Nanobody substitutions against a DUF503 domain-containing protein from Anaerolineae

Target sequence: MICVLECRFILPGCSSLKEKRSQVKPLINRLQREFNLSASEIDLQDIHDQAVIGCALISPDRVFMEKVMQRVVIFIEAYWKNMQLVDYKIEFY

Starting nanobody: QVQLVESGGGLVQPGGSLRLSCAASRSDDELLYAGWYRQAPGKERESVASHLVGFPPEYADSVKGRFTISRDNAKNTVYLQMNSLKPEDTAVYYCTTRGLGASRDSWGQGTQVTVSS

Co-folded model of the target and the binder:
Amino acid sequence: MICVLECRFILPGCSSLKEKRSQVKPLINRLQREFNLSASEIDLQDIHDQAVIGCALISPDRVFMEKVMQRVVIFIEAYWKNMQLVDYKIEFY
Amino acid sequence: QVQLVESGGGLVQPGGSLRLSCAASRSDDELLYAGWYRQAPGKERESVASHLVGFPPEYADSVKGRFTISRDNAKNTVYLQMNSLKPEDTAVYYCTTRGLGASRDSWGQGTQVTVSS
């Protein structure tokens, strides 16, 4: 079973793709390290003030994966304040 | 809907201690996140202590070593132990939580802590 979290962000005041990547890449690296999951920017790569980051896990344990993805969302909202999380969804395949 | 009730605030002398409690109304929800914020008159609300499951607790530099967040899952209650209180700690203290499956944080109404000689 695969669990996917998709997160959409606004980067207030971000005026270039270079500046956006300098903000997004540290978050992706932190999520991979802290939660032991796959993470990448998956949409809006050419938009300088928005980003979509996807996270993925493979496990037979649906409840475990849901808890991890909900902890990711809370981590971003509570501790990663330089990017504004505006929407997210968690899906299972 | 989760209802949060804070208690344990009051008036205390400098150097004293208080223990704040925050009881959640729904005991069956697993709490993934708990936090304490405070707001002094004329100041912005600031984070004091927080805990996300799977991580160590986090503290504001101004309270580190003096305050301790903890929780009792059997009572579905979050605590803030405040030691070595200073006049600068005077504020309304707010509890926040987020349970498994919740889409946003729940907040209490706040409890007043006053540190004065």

The site is mostly helical. The nanobody's CDR1 meets target Lys67, Ile74 and Ala78; CDR2 meets target Glu34, Phe35, Arg71, Ile74, Phe75 and Tyr79; and CDR3 meets target Lys67, Gln70, Ile74 and Glu77. Numbering is sequential along each chain, not by an antibody scheme. Every structure and binding effect here is computed, not measured. Each trial substitutes nanobody residues in the template, the best design up to that point.

1. Phe55→Tyr with Gly101→Thr: keep or toss, binding-wise? Prediction: toss; binding worsens greatly. In the template, Phe55 in CDR2 lies against target Glu34, Phe35 and Phe75, and the backbone of Gly101 in CDR3 hydrogen-bonds to target Gln70. The variant has no reliable modelled position on the target, and this trial cannot apportion blame between the substitutions.

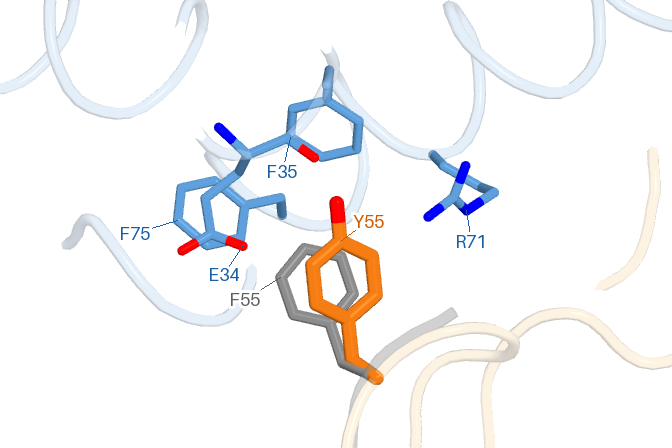
Phe55→Tyr, laid onto the template's pose near target Glu34, Phe35, Arg71 and Phe75, with the old side chain gray, the new one orange and target residues blue. Here and below, any dashes link polar atoms that lie close in one sampled model; the discussion ignores those that don't recur across predictions.

2. Where does Gly101→Leu stand relative to the template in binding the target? Prediction: about level. The backbone hydrogen bond to target Gln70 disappears, and Leu101 finds no lasting partner. Its neighbor Leu100 gains contact with that glutamine, which may compensate. The template is unchanged.

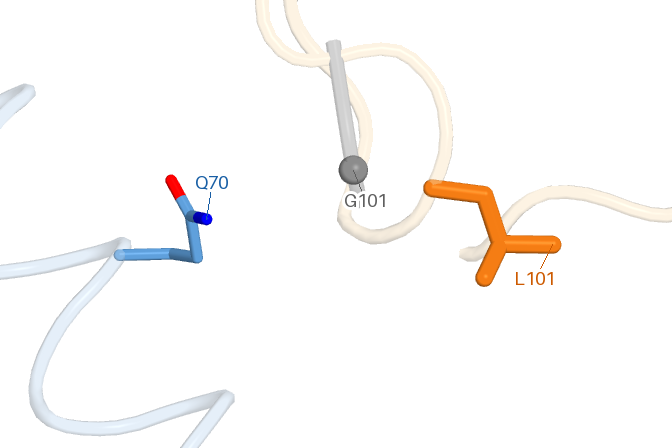
Gly101→Leu beside target Gln70.

3. Is binding diminished in the Leu100→Phe variant? Prediction: no, it is enhanced. Leu100 in CDR3 rests on target Lys67, whereas phenylalanine covers target Val63, Glu66, Lys67 and Gln70. A broad ring probably suits this stretch of helix because even polar side chains offer nonpolar carbon stems to lie on. Phe100 joins the template.

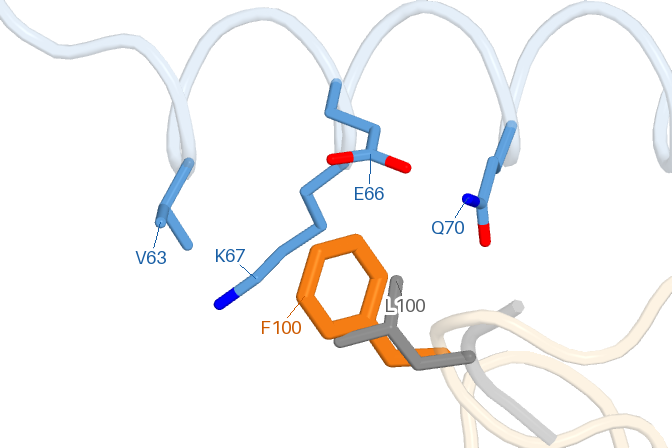
Leu100→Phe with target Val63, Glu66, Lys67 and Gln70.

4. Does Gly101→Leu, now next to Phe100, tend to improve or spoil binding? Prediction: it spoils it badly. The hydrogen bond to target Gln70 goes again, and nanobody Ser50 stops packing against target Tyr79. Phe100 already touches the glutamine, so the compensation suggested in trial 2 may no longer be available. Glycine stays.

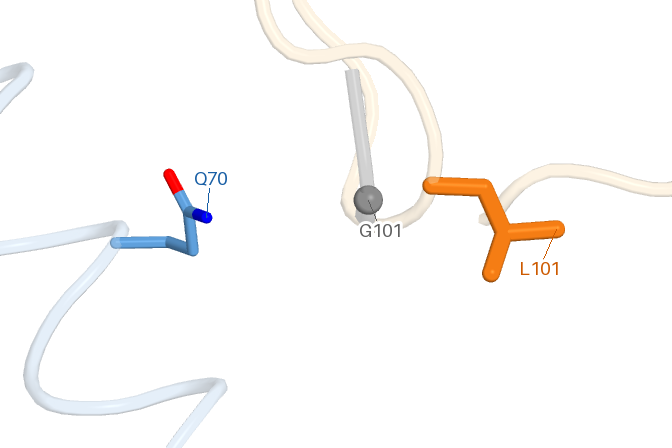
Gly101→Leu near target Gln70.

5. Ala102→Glu: keep or toss? Prediction: either; binding is essentially unaffected. Both alanine and glutamate at this CDR3 position only graze target Gln70, so the added charge seems to find no partner. Nanobody Ser50 again loses its packing on target Tyr79, which suggests that this loss does not by itself explain trial 4. The template retains alanine.

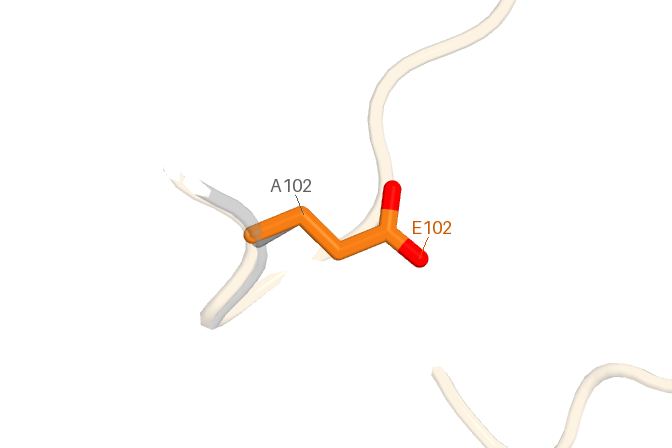
Ala102→Glu, with no target residue close enough to draw.

6. Where does Phe55→Leu with Gly101→Leu stand against the template? Prediction: far behind. Leu55 still reaches target Phe75 but not target Glu34 or Phe35. Leu101 gives up the hydrogen bond to target Gln70, and nanobody Leu32 loses touch with target Lys67. Gly101→Leu alone carries a large predicted cost on this template, so the result says little about Leu55. Neither is adopted.

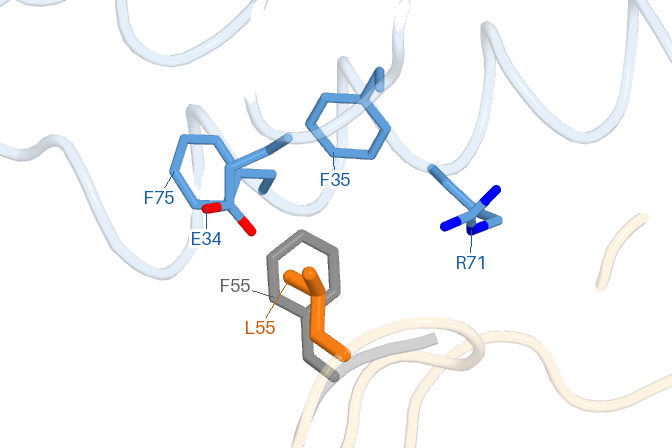
Phe55→Leu with target Glu34, Phe35, Arg71 and Phe75.

7. Is binding diminished by Phe55→Leu alone? Prediction: no, it is about the same. Leucine contacts target Glu34 and Phe75 and gives up only target Phe35. A sizeable nonpolar side chain apparently serves here without being aromatic, which points to Leu101 as the main liability in trial 6. With nothing gained, Phe55 stays.

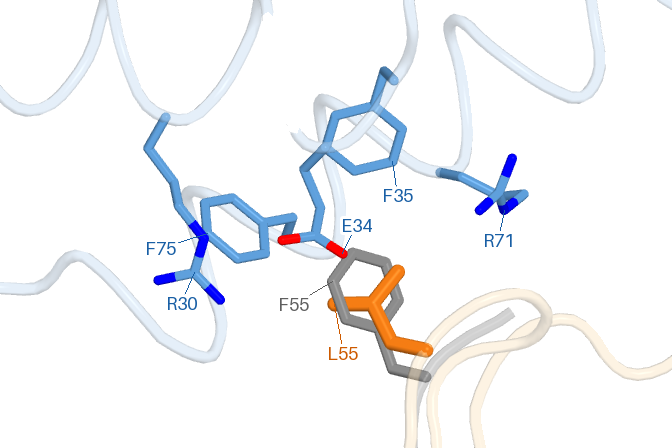
Phe55→Leu among target Arg30, Glu34, Phe35, Arg71 and Phe75.

8. Do Tyr33→Val and Ser50→Tyr together improve or spoil binding? Prediction: they tend to spoil it. In CDR1, Tyr33 spans target Ile74 and Ala78, while the shorter valine reaches only the isoleucine. In CDR2, Tyr50 lies against target Ala78 and Tyr79 but lacks serine's hydrogen bond to the latter. Nanobody Leu52 also loses target Arg71 and Tyr79, perhaps displaced by the new ring. Either substitution could be responsible, and both are dropped.

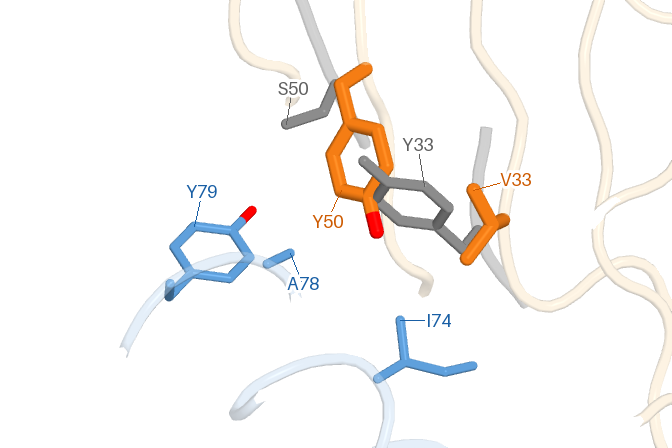
Ser50→Tyr and Tyr33→Val with target Ile74, Ala78 and Tyr79.

9. Val53→Tyr with Ala102→Thr: keep or toss? Prediction: toss; binding is much worse. In the template, Val53 in CDR2 hydrogen-bonds through its backbone to target Arg71, while Ala102 hardly reaches target Gln70. The variant yields no trustworthy pose. Since position 102 tolerates glutamate, the bulky tyrosine is the likelier culprit, but neither substitution is tested alone.

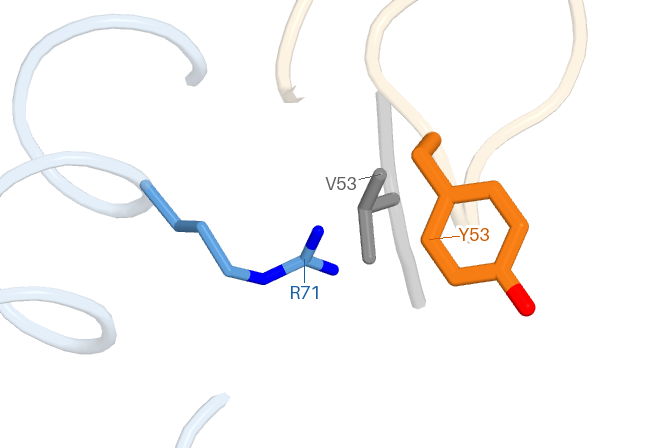
Val53→Tyr beside target Arg71.

10. How does Ser50→Met with Gly101→Gln compare with the template? Prediction: it falls behind. Methionine touches target Ala78 and Tyr79 but cannot reproduce serine's hydroxyl bond to the tyrosine. Gln101 loses the backbone bond to target Gln70 and makes no stable contact. A new hydrogen bond from nanobody Arg98 to target Tyr88 apparently fails to offset these losses, whose separate costs are unknown. The template stands.

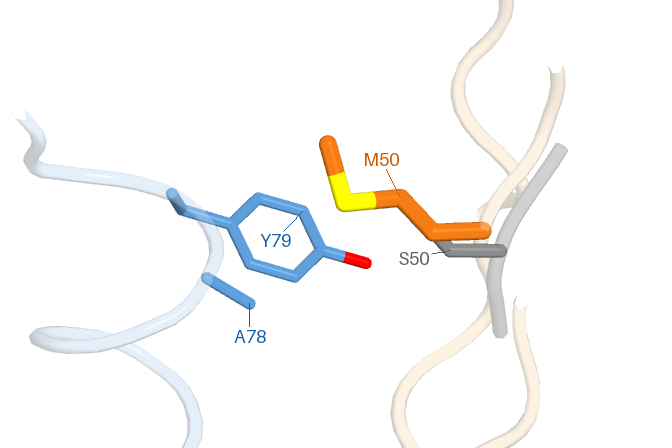
Ser50→Met with target Ala78 and Tyr79.

11. Is binding diminished in the Leu32→Ile variant? Prediction: yes, severely. Leu32 in CDR1 nestles against target Lys67 and Ile74, but with isoleucine the nanobody cannot be placed with confidence. The two side chains are isomers, so shape is the probable issue: isoleucine branches closer to the backbone and may disturb the fit or the loop. Leucine stays.

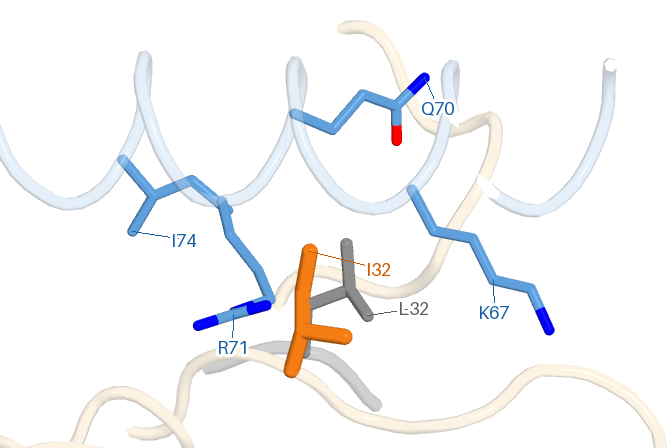
Leu32→Ile near target Lys67, Gln70, Arg71 and Ile74.

12. Do Arg98→Lys and Ser103→Tyr, both in CDR3, improve or spoil binding? Prediction: they spoil it badly. Arg98 rests on target Ile74 and forms a salt bridge with target Glu77, while Ser103 just brushes target Tyr88. The variant has no dependable pose to inspect. Lysine keeps the charge but lacks arginine's flat, hydrogen-bonding head, and tyrosine adds considerable bulk. Either might matter, and neither is retained.

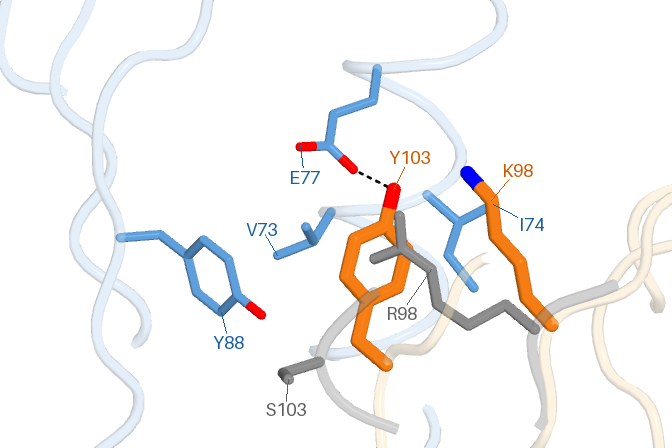
Arg98→Lys and Ser103→Tyr with target Val73, Ile74, Glu77 and Tyr88.

13. Phe55→Tyr by itself: keep or toss? Prediction: toss; binding worsens greatly. Phenylalanine sits against target Glu34, Phe35 and Phe75, and adding just a hydroxyl leaves the model without a convincing pose. Given that leucine is tolerated, the extra length or polarity probably does not fit this patch. This substitution could also account for trial 1.

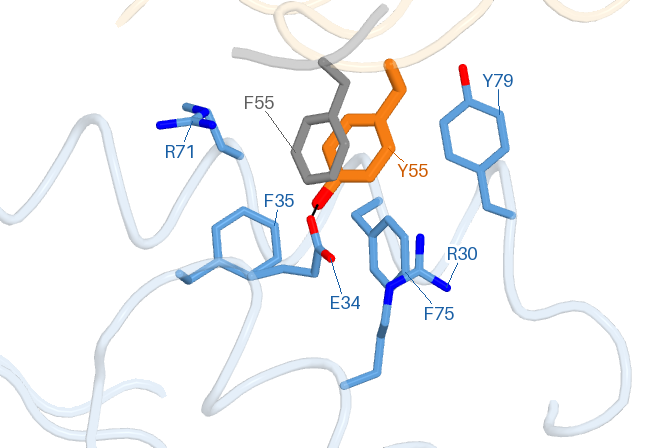
Phe55→Tyr among target Arg30, Glu34, Phe35, Arg71, Phe75 and Tyr79.

14. Where does Asp105→Asn stand relative to the template? Prediction: ahead of it. Neither residue at this CDR3 position makes a persistent contact with the target, so the contacts do not explain the gain. Removing a negative charge might alter the loop's shape or electrostatics, but that is conjecture. Asn105 joins Phe100 in the template.

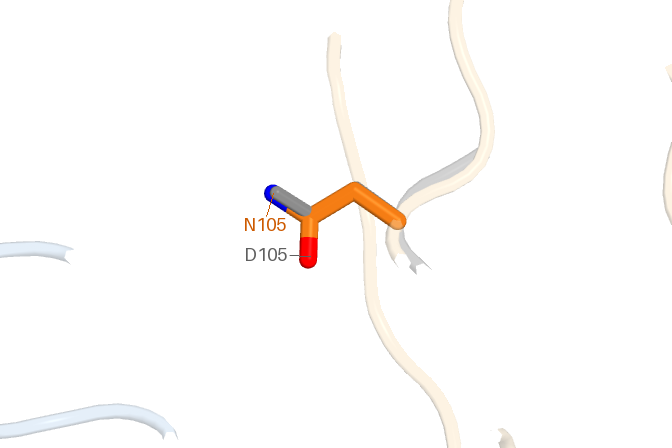
Asp105→Asn, with no target residue near enough to show.

15. Is binding diminished by Gly101→Leu now that Asn105 is present? Prediction: yes, diminished, though less sharply than in trial 4. Once more the backbone bond to target Gln70 vanishes and leucine makes no lasting contact. Glycine may permit a backbone shape that forms this bond, with the cost of losing it depending on the rest of the loop. Glycine stays.

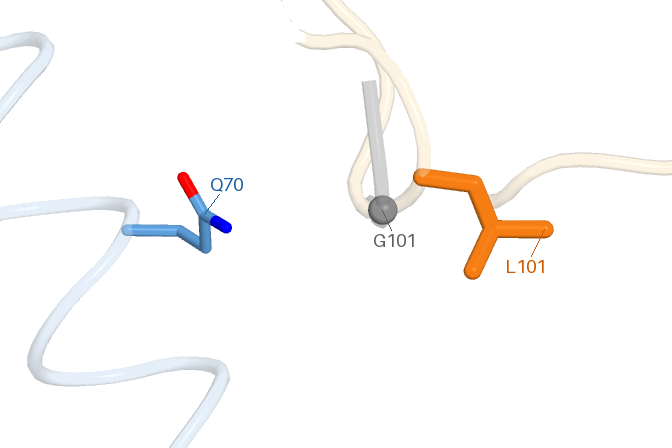
Gly101→Leu next to target Gln70.

16. Does Leu52→Ile tend to improve or spoil binding? Prediction: it spoils it substantially. Leu52 in CDR2 sits among target Arg71, Ile74, Phe75 and Tyr79. Isoleucine keeps all but the arginine, and nanobody Tyr33 loses target Ala78 as well. As at position 32, branching near the backbone seems to upset a close fit despite equal size. Leucine is retained.

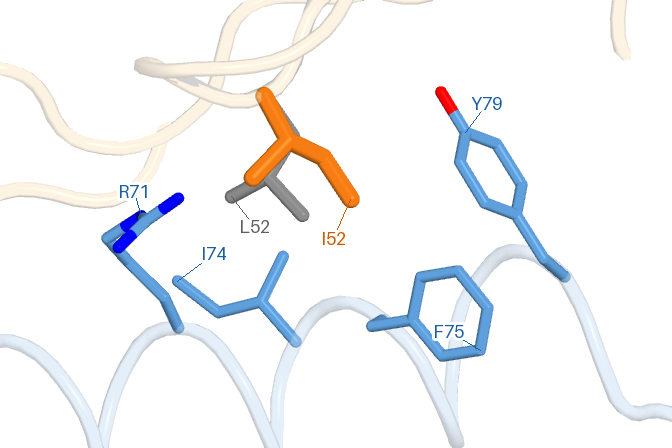
Leu52→Ile with target Arg71, Ile74, Phe75 and Tyr79.

17. Phe55→Pro: keep or toss? Prediction: toss; binding is far worse. Proline touches target Glu34 but neither target Phe35 nor Phe75, and nanobody Ser50 loses its hydrogen bond to target Tyr79. The tolerated leucine preserves contact with target Phe75, so proline is probably too short, and its constrained backbone may also distort CDR2.

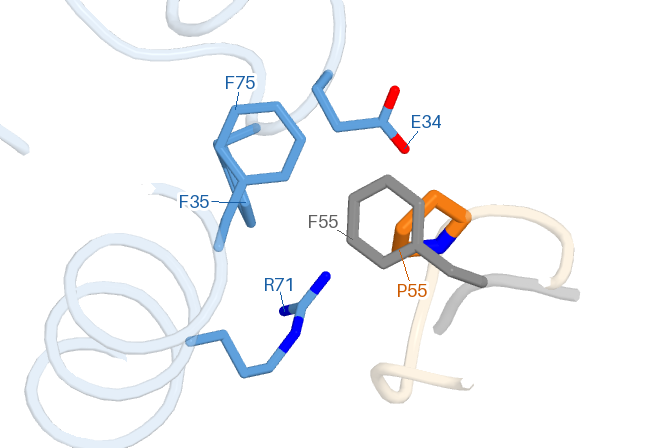
Phe55→Pro near target Glu34, Phe35, Arg71 and Phe75.

18. Where does Tyr33→Phe with Gly99→Phe stand against the template? Prediction: ahead of it. Phe33 covers target Ile74 and Ala78 just as tyrosine does, so the hydroxyl appears dispensable on this nonpolar surface. Phe99 in CDR3, like the glycine before it, only skims target Gln70. These unchanged contacts do not explain the gain, and neither substitution can be credited alone. Both are carried forward.

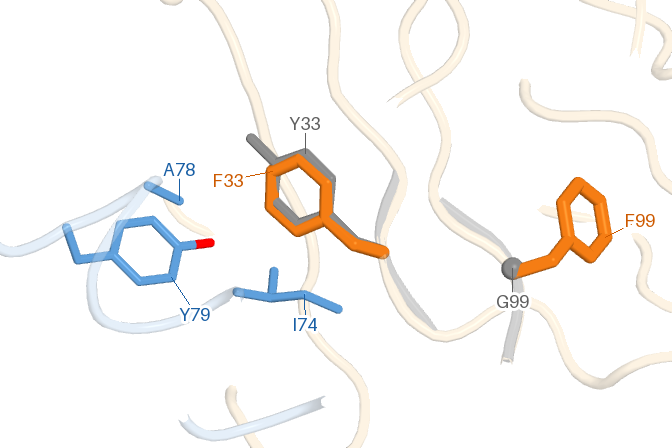
Tyr33→Phe and Gly99→Phe with target Ile74, Ala78 and Tyr79.

The best design overall combines Tyr33→Phe, Gly99→Phe, Leu100→Phe and Asp105→Asn. It is predicted to bind far better than the starting nanobody, with a confidently modelled interface that also includes a backbone hydrogen bond from nanobody Ser103 to target Tyr88.

Final nanobody: QVQLVESGGGLVQPGGSLRLSCAASRSDDELLFAGWYRQAPGKERESVASHLVGFPPEYADSVKGRFTISRDNAKNTVYLQMNSLKPEDTAVYYCTTRFFGASRNSWGQGTQVTVSS

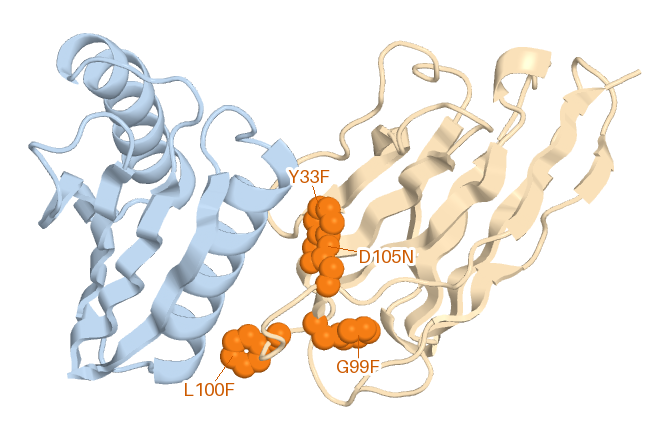
The whole final complex, with the target pale blue, the nanobody pale orange and side chains that differ from the start as orange spheres.

The predictions favor well-fitted nonpolar side chains along the target's helical face: leucine at nanobody positions 32 and 52 and an aromatic ring at 33 around target Ile74, phenylalanine or leucine at 55 against target Phe75, and phenylalanine at 100 across target Val63 to Gln70. The favored designs also preserve the polar links from nanobody Glu30 to target Lys67, Arg98 to target Glu77, Ser50 to target Tyr79, and the backbones of Val53 and Gly101 to target Arg71 and Gln70, respectively. Nanobody Asn105 is favored for unclear reasons, and Phe99 is supported only together with Phe33.

The predictions argue against isoleucine at nanobody position 32 or 52, tyrosine or proline at 55, and replacing Gly101 once Phe100 is present. Larger residues at 50, 53 or 103, valine at 33 and lysine at 98 also warrant caution, although each is tested only alongside another substitution.